# Side-chain preferences of a minibinder against a PaaI family thioesterase

The target is a PaaI family thioesterase from an unclassified Terriglobus, and the sequence used may be one domain of the protein. The binding site spans several β-strands and neighbouring loops, which a 65-residue minibinder meets with its second and third helices. All structures and outcomes described here are computational predictions, and none has been measured.

Target sequence: MAVLAASAQNVLTKSPGCYVCGPKNPAGLGIHFGHTAPFTAEARTIARREHEGWNGILHGGITFTLMDEAFGWCLHFEGIQAVTAKVETRFLRPVPTDSVLCVRAWVTQDRGRVVYASAEVTSGDRETVFAEATATMMRARSGVENKR

Starting binder sequence: QEPMTERSRRDIEEIERLARLLKEELGSPVKADFALNFANIARRNPRLAEIALRAARRLVREARQ

Here is the predicted structure of the unmutated complex.
């Protein structure tokens, strides 16, 4: 029988140096998320040439990173601390560099310890869907139990 | 390092004016923050200033609907 002593001081917080949203990371994406509806986060950005993978096409990892951050924000705006446990991503169309992008995430189901969410990256007018994802998010600060 | 042109500077100033319009006149502080983010992108990438301005103008159109 294992009993874990909880560290009462470890709380997930947003870092000013976050690669995606951190205002103090000079190498970061500098993206500002807004709370646009309950359990929903949204951001607007421009796909920059400095972030291309194939010539003229945004690296798929950057597209994924946008959605992963959005998953965190749609919960964070509701006061929920959570970490990403699993993401399934579909890359539907290549993202041209210099495209205006909309990134959006929203909660689909809250099961307590586990929260499910969806996300998408679209053109700025939302007429083209470039990518979509679903995520399993693990709520931090469980009651009592062993921690991993 | 990408050089700032007079055209790009004017575009960025217009984006900032649109952000104030969004916040102060159109009641859209979230969209104002999005517009300011476009201005920041344009400062770091002046060749994107025209694209950023068009995107900010779209935010204004959305706020007026």
């Amino acid at each position: 029988m294992a009993v874990l002593a909880a560290s009462a001081q470890n709380v997930l917080t947003k870092s000013p140096g976050c690669y995606v949203c951190g205002p103090k990371n000079p190498a970061g994406l500098g993206i500002h998320f807004g709370h646009t509806a309950p359990f929903t986060a949204e951001a607007r950005t421009i796909a920059r040439r400095e972030h291309e993978g194939w010539n003229g096409i945004l690296h798929g990892g950057i597209t994924f990173t946008l959605m992963d951050e959005a998953f965190g924000w749609c919960l964070h705006f509701e006061g929920i601390q959570a970490v990403t446990a699993k993401v399934e991503t579909r890359f539907l169309r290549p993202v041209p560099t210099d495209s205006v992008l909309c990134v959006r995430a929203w909660v689909t189901q809250d099961r307590g310890r586990v929260v499910y969410a969806s996300a998408e990256v679209t053109s700025g007018d939302r007429e083209t869907v470039f990518a979509e994802a679903t995520a399993t998010m693990m709520r931090a600060r469980s009651g009592v139990e062993n921690k991993r | 390092q990408e050089p700032m042109t007079e055209r790009s500077r004017r575009d960025i100033e217009e984006i900032e004016r649109l952000a104030r319009l969004l916040k102060e006149e159109l009641g859209s502080p979230v969209k104002a923050d999005f517009a300011l983010n476009f201005a920041n992108i344009a400062r770091r990438n002046p060749r994107l200033a025209e694209i950023a301005l068009r995107a900010a103008r779209r935010l204004v159109r959305e706020a007026r609907q």

Initially, helix 2 lays F34, F38 and I41 across the target strand running from E42 to I46. Helix 3 adds nonpolar contacts and salt bridges, from R47 to target D98 and from E62 to target R44. Each step alters the working design, meaning the best binder so far, and substitutions always refer to the binder.

## The faces of helices 2 and 3

The first step, F34→Y + A52→L, is predicted to diminish binding greatly. Binder F34 had rested against target G34, E42, A43 and R44, while A52, in helix 3, only grazed target I46. The variant cannot be placed reliably on the target. Either the added hydroxyl or the larger leucine may fit poorly, and neither is retained.

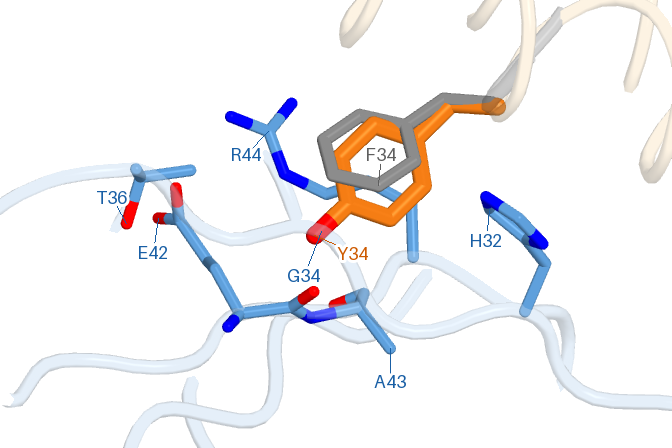
F34→Y laid onto the earlier pose near target G34, E42, A43 and R44, with the old side chain gray, the new one orange and target residues blue. Each close-up shows one of several predicted models, with close polar atoms joined by dashes; only those that persist from model to model count as bonds in the text.

R44→E + A52→I is also predicted to diminish binding sharply and is discarded. Binder R44, in helix 2, had hydrogen-bonded to the backbone of target P26 while lying near the similarly charged target R48. Reversing its charge looks attractive, yet no dependable complex emerges. Both steps so far enlarge A52, which suggests crowding there without establishing it.

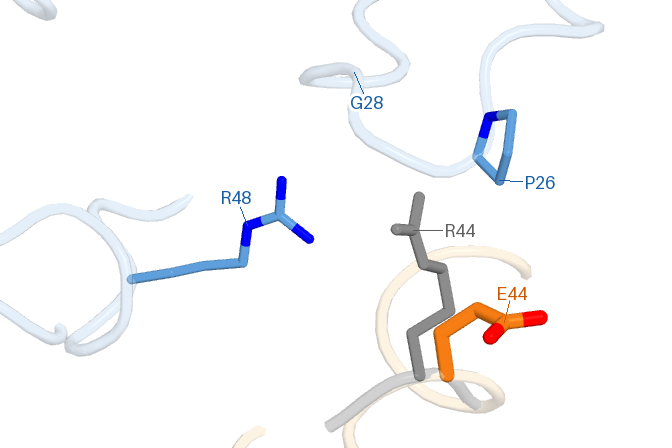
R44→E superimposed on the earlier pose, near target P26, G28 and R48.

On its own, I51→T is predicted to boost binding, and it enters the working design. The helix 3 isoleucine had packed against target I46 and D98, whereas threonine only brushes these and V100. Lighter contact does not itself explain the gain, although a smaller, more polar side chain may sit more comfortably beside the charged aspartate.

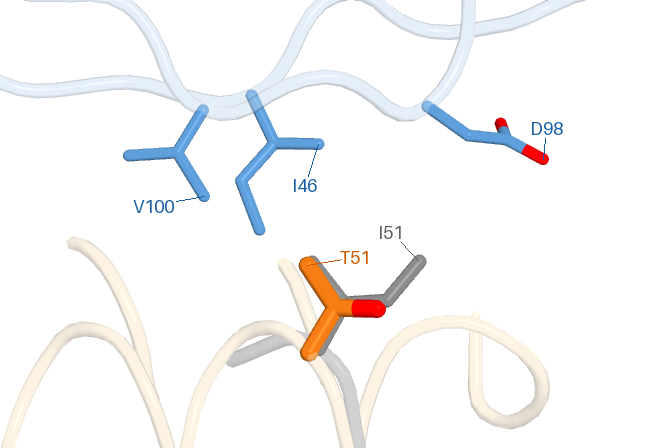
I51→T beside target I46, D98 and V100.

With N45→K + T51→Y, binding is predicted to diminish greatly, so the working design stands. Binder N45, in the loop between these helices, had lightly touched target R48 and E50, and the variant has no trustworthy placement. Tyrosine may be too bulky for the space by target I46, though the lysine could also contribute.

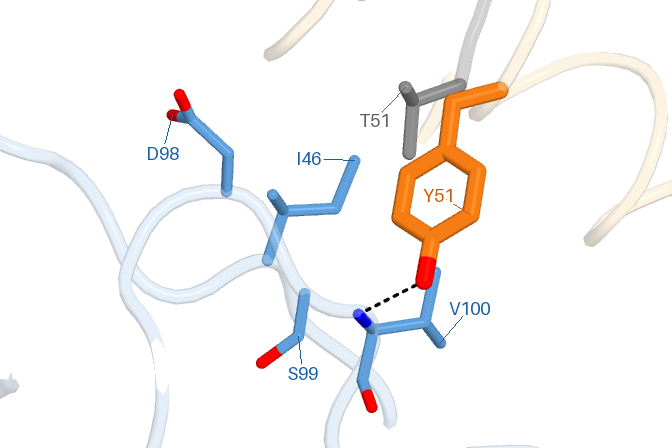
T51→Y with target I46, D98, S99 and V100.

## The strand surface and its margins

D33→Q + F38→I, both in helix 2, is predicted to diminish binding and is set aside. Glutamine stays against target H32 but loses the hydrogen bond that aspartate made to it. Binder F38 had covered target R44, T45, I46 and V100, while isoleucine reaches only R44, suggesting that a branched aliphatic group cannot replace the broad ring.

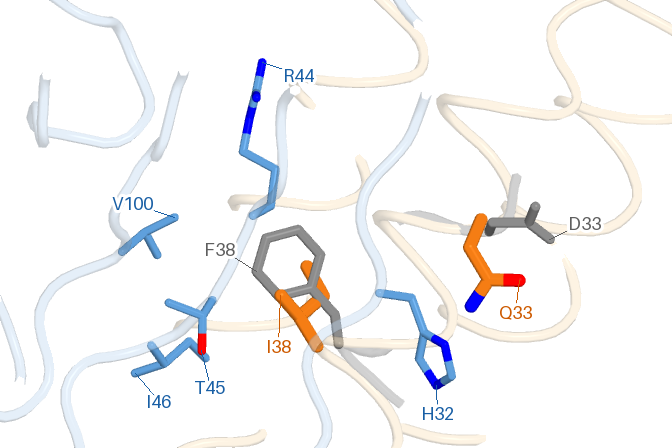
D33→Q + F38→I with target H32, R44, T45, I46 and V100.

The next pair, F38→D + R44→E, is predicted to diminish binding severely and is not kept. No reliable bound arrangement remains. Any relief of repulsion between binder R44 and target R48 is plausibly outweighed by placing a carboxylate where the ring had covered the nonpolar target residues I46 and V100.

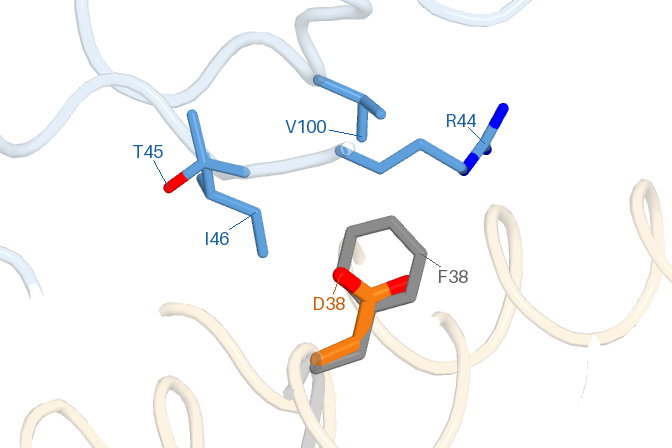
F38→D facing target R44, T45, I46 and V100.

T51→I + L59→D is predicted to diminish binding, so threonine and leucine stay. The restored isoleucine makes the same glancing contacts as threonine. Farther along helix 3, position 59 trades packing against target R44 for a salt bridge with it, while binder K31 now brings a like charge near that arginine. A new salt bridge thus guarantees no net gain, and undoing the earlier substitution at 51 may account for some of the loss.

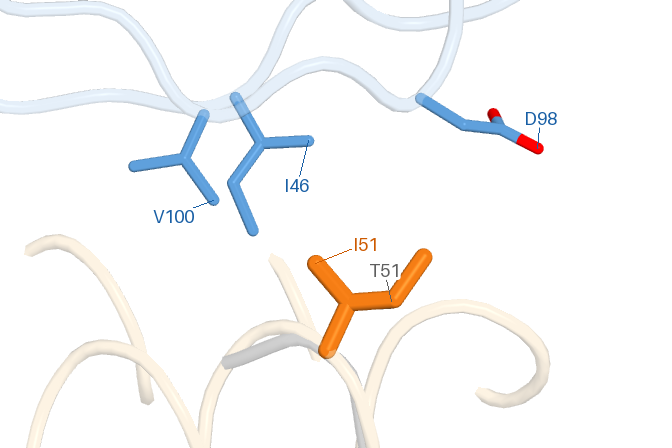
T51→I next to target I46, D98 and V100.

D33→V + A52→S leaves predicted binding about the same and is not carried forward. Valine touches target H32 without the hydrogen bond, serine grazes target I46 as alanine did, and binder N37 gains contact with target I31. The bond from D33 appears dispensable, or at least readily compensated.

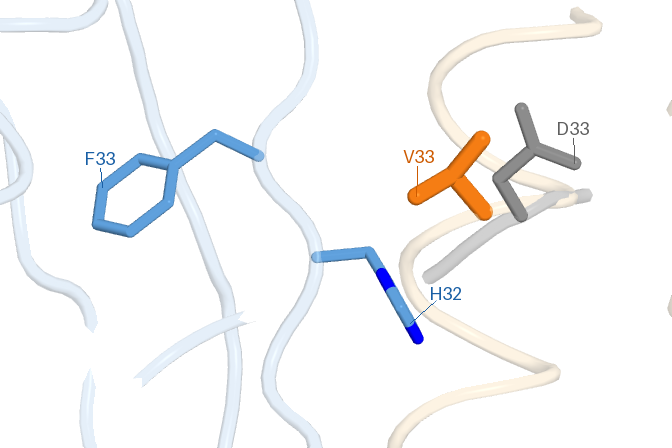
D33→V alongside target H32 and F33.

## Along helix 2 and beyond

V30→I + N37→H is predicted to boost binding, and both substitutions are adopted. Isoleucine extends the contact at position 30 from target G34 to H35 as well. Histidine preserves asparagine's hydrogen bond to the backbone of target G30, packs against target I31 and T45, and hydrogen-bonds to T45. Its polar ring seems well suited to bridging loop and strand, although the step does not separate the two contributions.

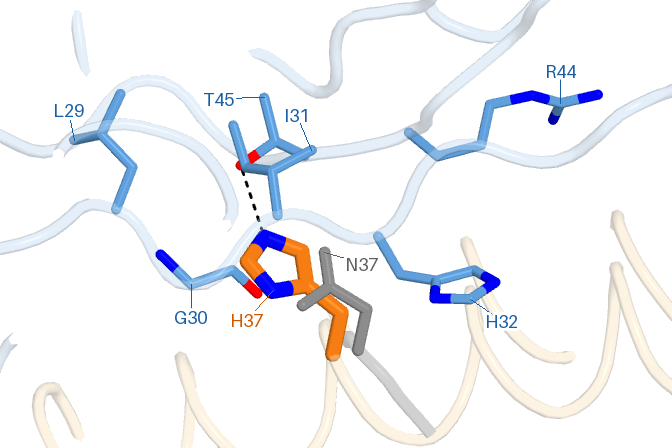
N37→H among target G30, I31, H32 and T45.

F38→G + R44→V is predicted to diminish binding drastically and is rejected. The binder no longer settles into a credible position. Valine removes the positive charge near target R48, but glycine strips away the ring that covered the strand and may also destabilize helix 2.

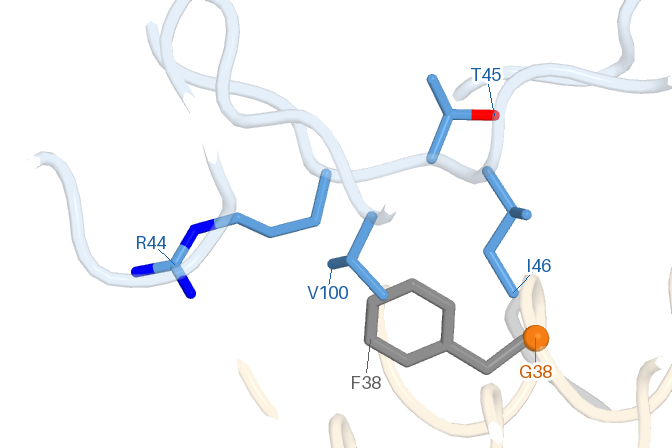
F38→G overlaid on the earlier pose, with target R44, T45, I46 and V100.

Predicted binding is essentially unchanged by E6→P, which is not taken up. Neither residue makes a lasting target contact from this position in helix 1, consistent with its having little role in recognition.

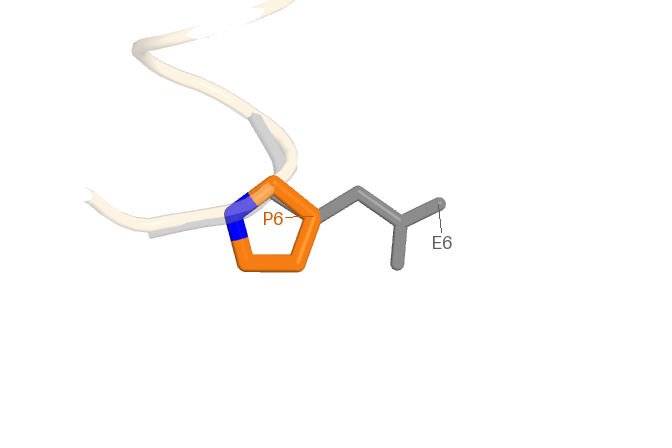
E6→P, with no target residue near enough to draw.

I41→W + L48→Y is predicted to diminish binding greatly, and the working design is unaltered. Binder I41 had lain against target T45, I46 and R48, and L48, in helix 3, against target D98. The variant's placement is uncertain, perhaps because one or both aromatic rings exceed the available room.

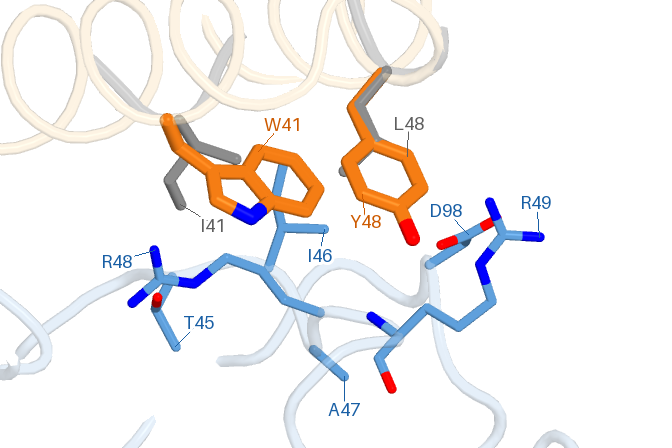
I41→W + L48→Y laid onto the earlier pose, near target T45, I46, R48 and D98.

For F38→N + I41→V, binding is again predicted to diminish steeply, and the pair is dropped. No convincing complex forms. Both substitutions withdraw nonpolar surface from around target T45 and I46. Every replacement of F38 has accompanied a loss, which implicates the ring, though it has never been changed alone.

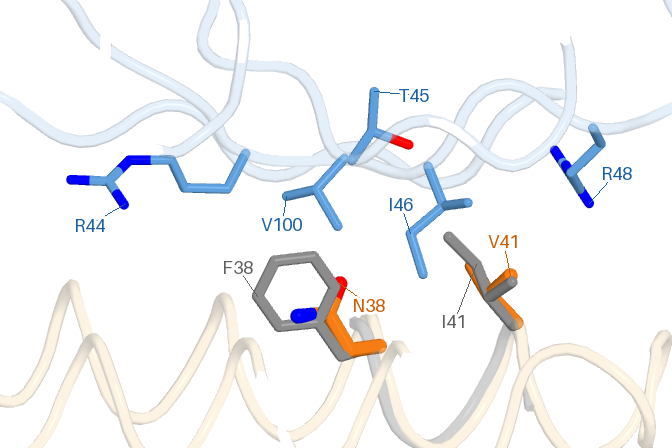
F38→N + I41→V on the earlier pose, with target R44, T45, I46, R48 and V100.

## Around target H32 and the rim

K31→R + F34→W is predicted to boost binding, and the pair joins the working design. Tryptophan retains phenylalanine's contacts with target E42, A43 and R44, reaches target H32 and T36, and hydrogen-bonds to the H32 backbone. Binder K31 had no stable contact, while its replacement sits near the like-charged target R44. Elsewhere, binder H37 gains packing against target G30, while I30 loses target H35 and I41 loses target T45. The indole, with its larger surface and NH donor, is the likelier source of the gain, but its effect is not isolated.

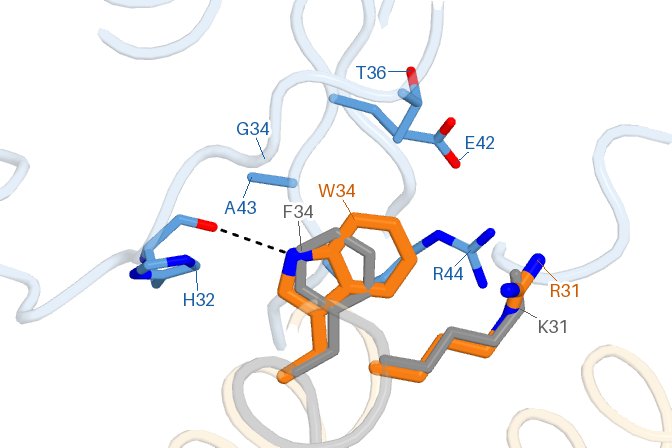
K31→R + F34→W with target H32, T36, E42, A43 and R44.

D33→E + N45→M is predicted to diminish binding and goes no further. Glutamate keeps contact with target H32 but not the hydrogen bond, and methionine skims target E50 while losing asparagine's light touch on target R48. Since D33→V lost the same bond without evident cost, these contacts do not clearly explain the result.

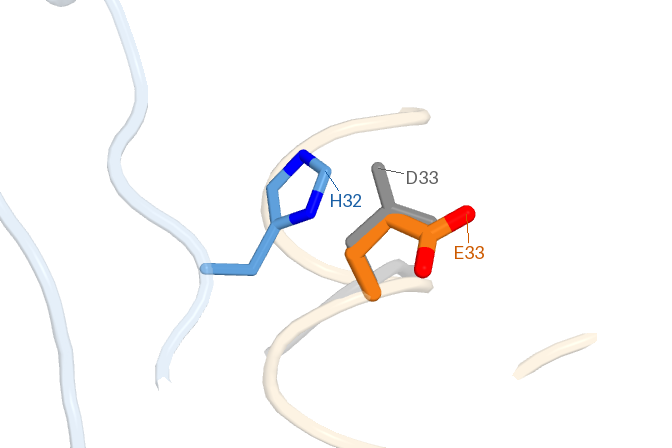
D33→E beside target H32.

The single substitution W34→L is predicted to diminish binding greatly, so tryptophan remains. The leucine variant has no well-defined binding mode. Leucine offers less surface and no side-chain donor for the backbone of target H32. Because phenylalanine supported a complex without that donor, the loss of a broad aromatic face probably matters.

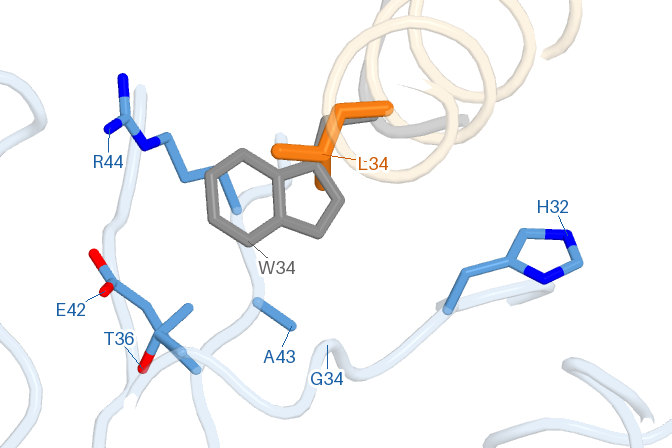
W34→L amid target H32, G34, T36, E42, A43 and R44.

D33→S + R58→L makes little difference to predicted binding and is not retained. Serine touches target H32 without hydrogen-bonding to it. In helix 3, arginine's packing against target D125 gives way to faint leucine contacts with target G124 and D125, suggesting that this edge is tolerant.

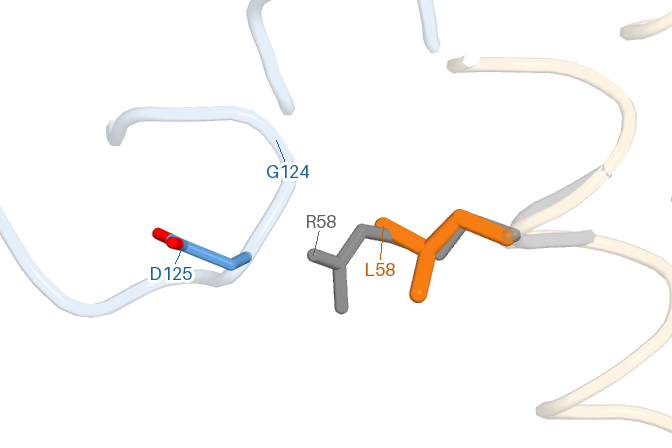
R58→L near target G124 and D125.

## The interface as a whole

The best design carries V30→I + K31→R + F34→W + N37→H + I51→T. Together these are predicted to boost binding greatly over the starting design, and the interface is modelled with confidence.

Final binder sequence: QEPMTERSRRDIEEIERLARLLKEELGSPIRADWALHFANIARRNPRLAETALRAARRLVREARQ

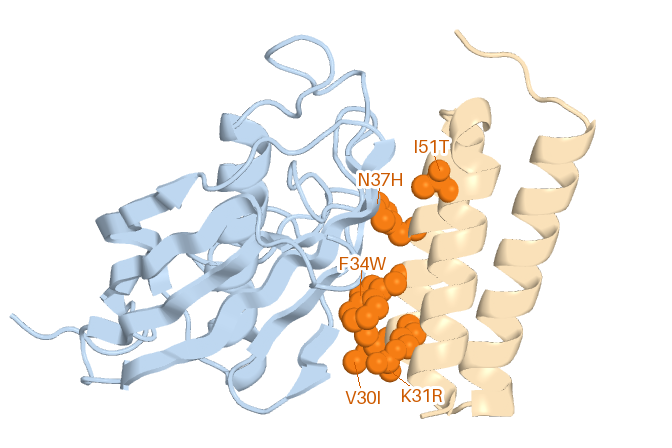
The final complex, with the target pale blue, the binder pale orange and side chains that differ from the start as orange spheres.

The predictions favor a binder whose helix 2 lays rings across the target's strands: tryptophan at 34 to pack broadly and bond to the H32 backbone, histidine at 37 to link G30 and T45, and phenylalanine at 38 to cover R44 through I46 and V100. Aliphatic side chains at binder positions 30, 41, 48 and 59 surround this core, and threonine is preferred to isoleucine at 51. Binder R47 and E62 supply salt bridges to target D98 and R44, although neither is varied.

The predictions argue against leucine at 34 and, on the evidence of paired substitutions only, against replacing F38, putting tyrosine at 34, adding bulk at 41, 48, 51 or 52, or making 59 acidic. Changes to binder R44 and N45 appear only in unfavorable pairs, so their own effects remain unresolved. Positions 6 and 58, and 33 when given valine or serine, appear to offer the most freedom.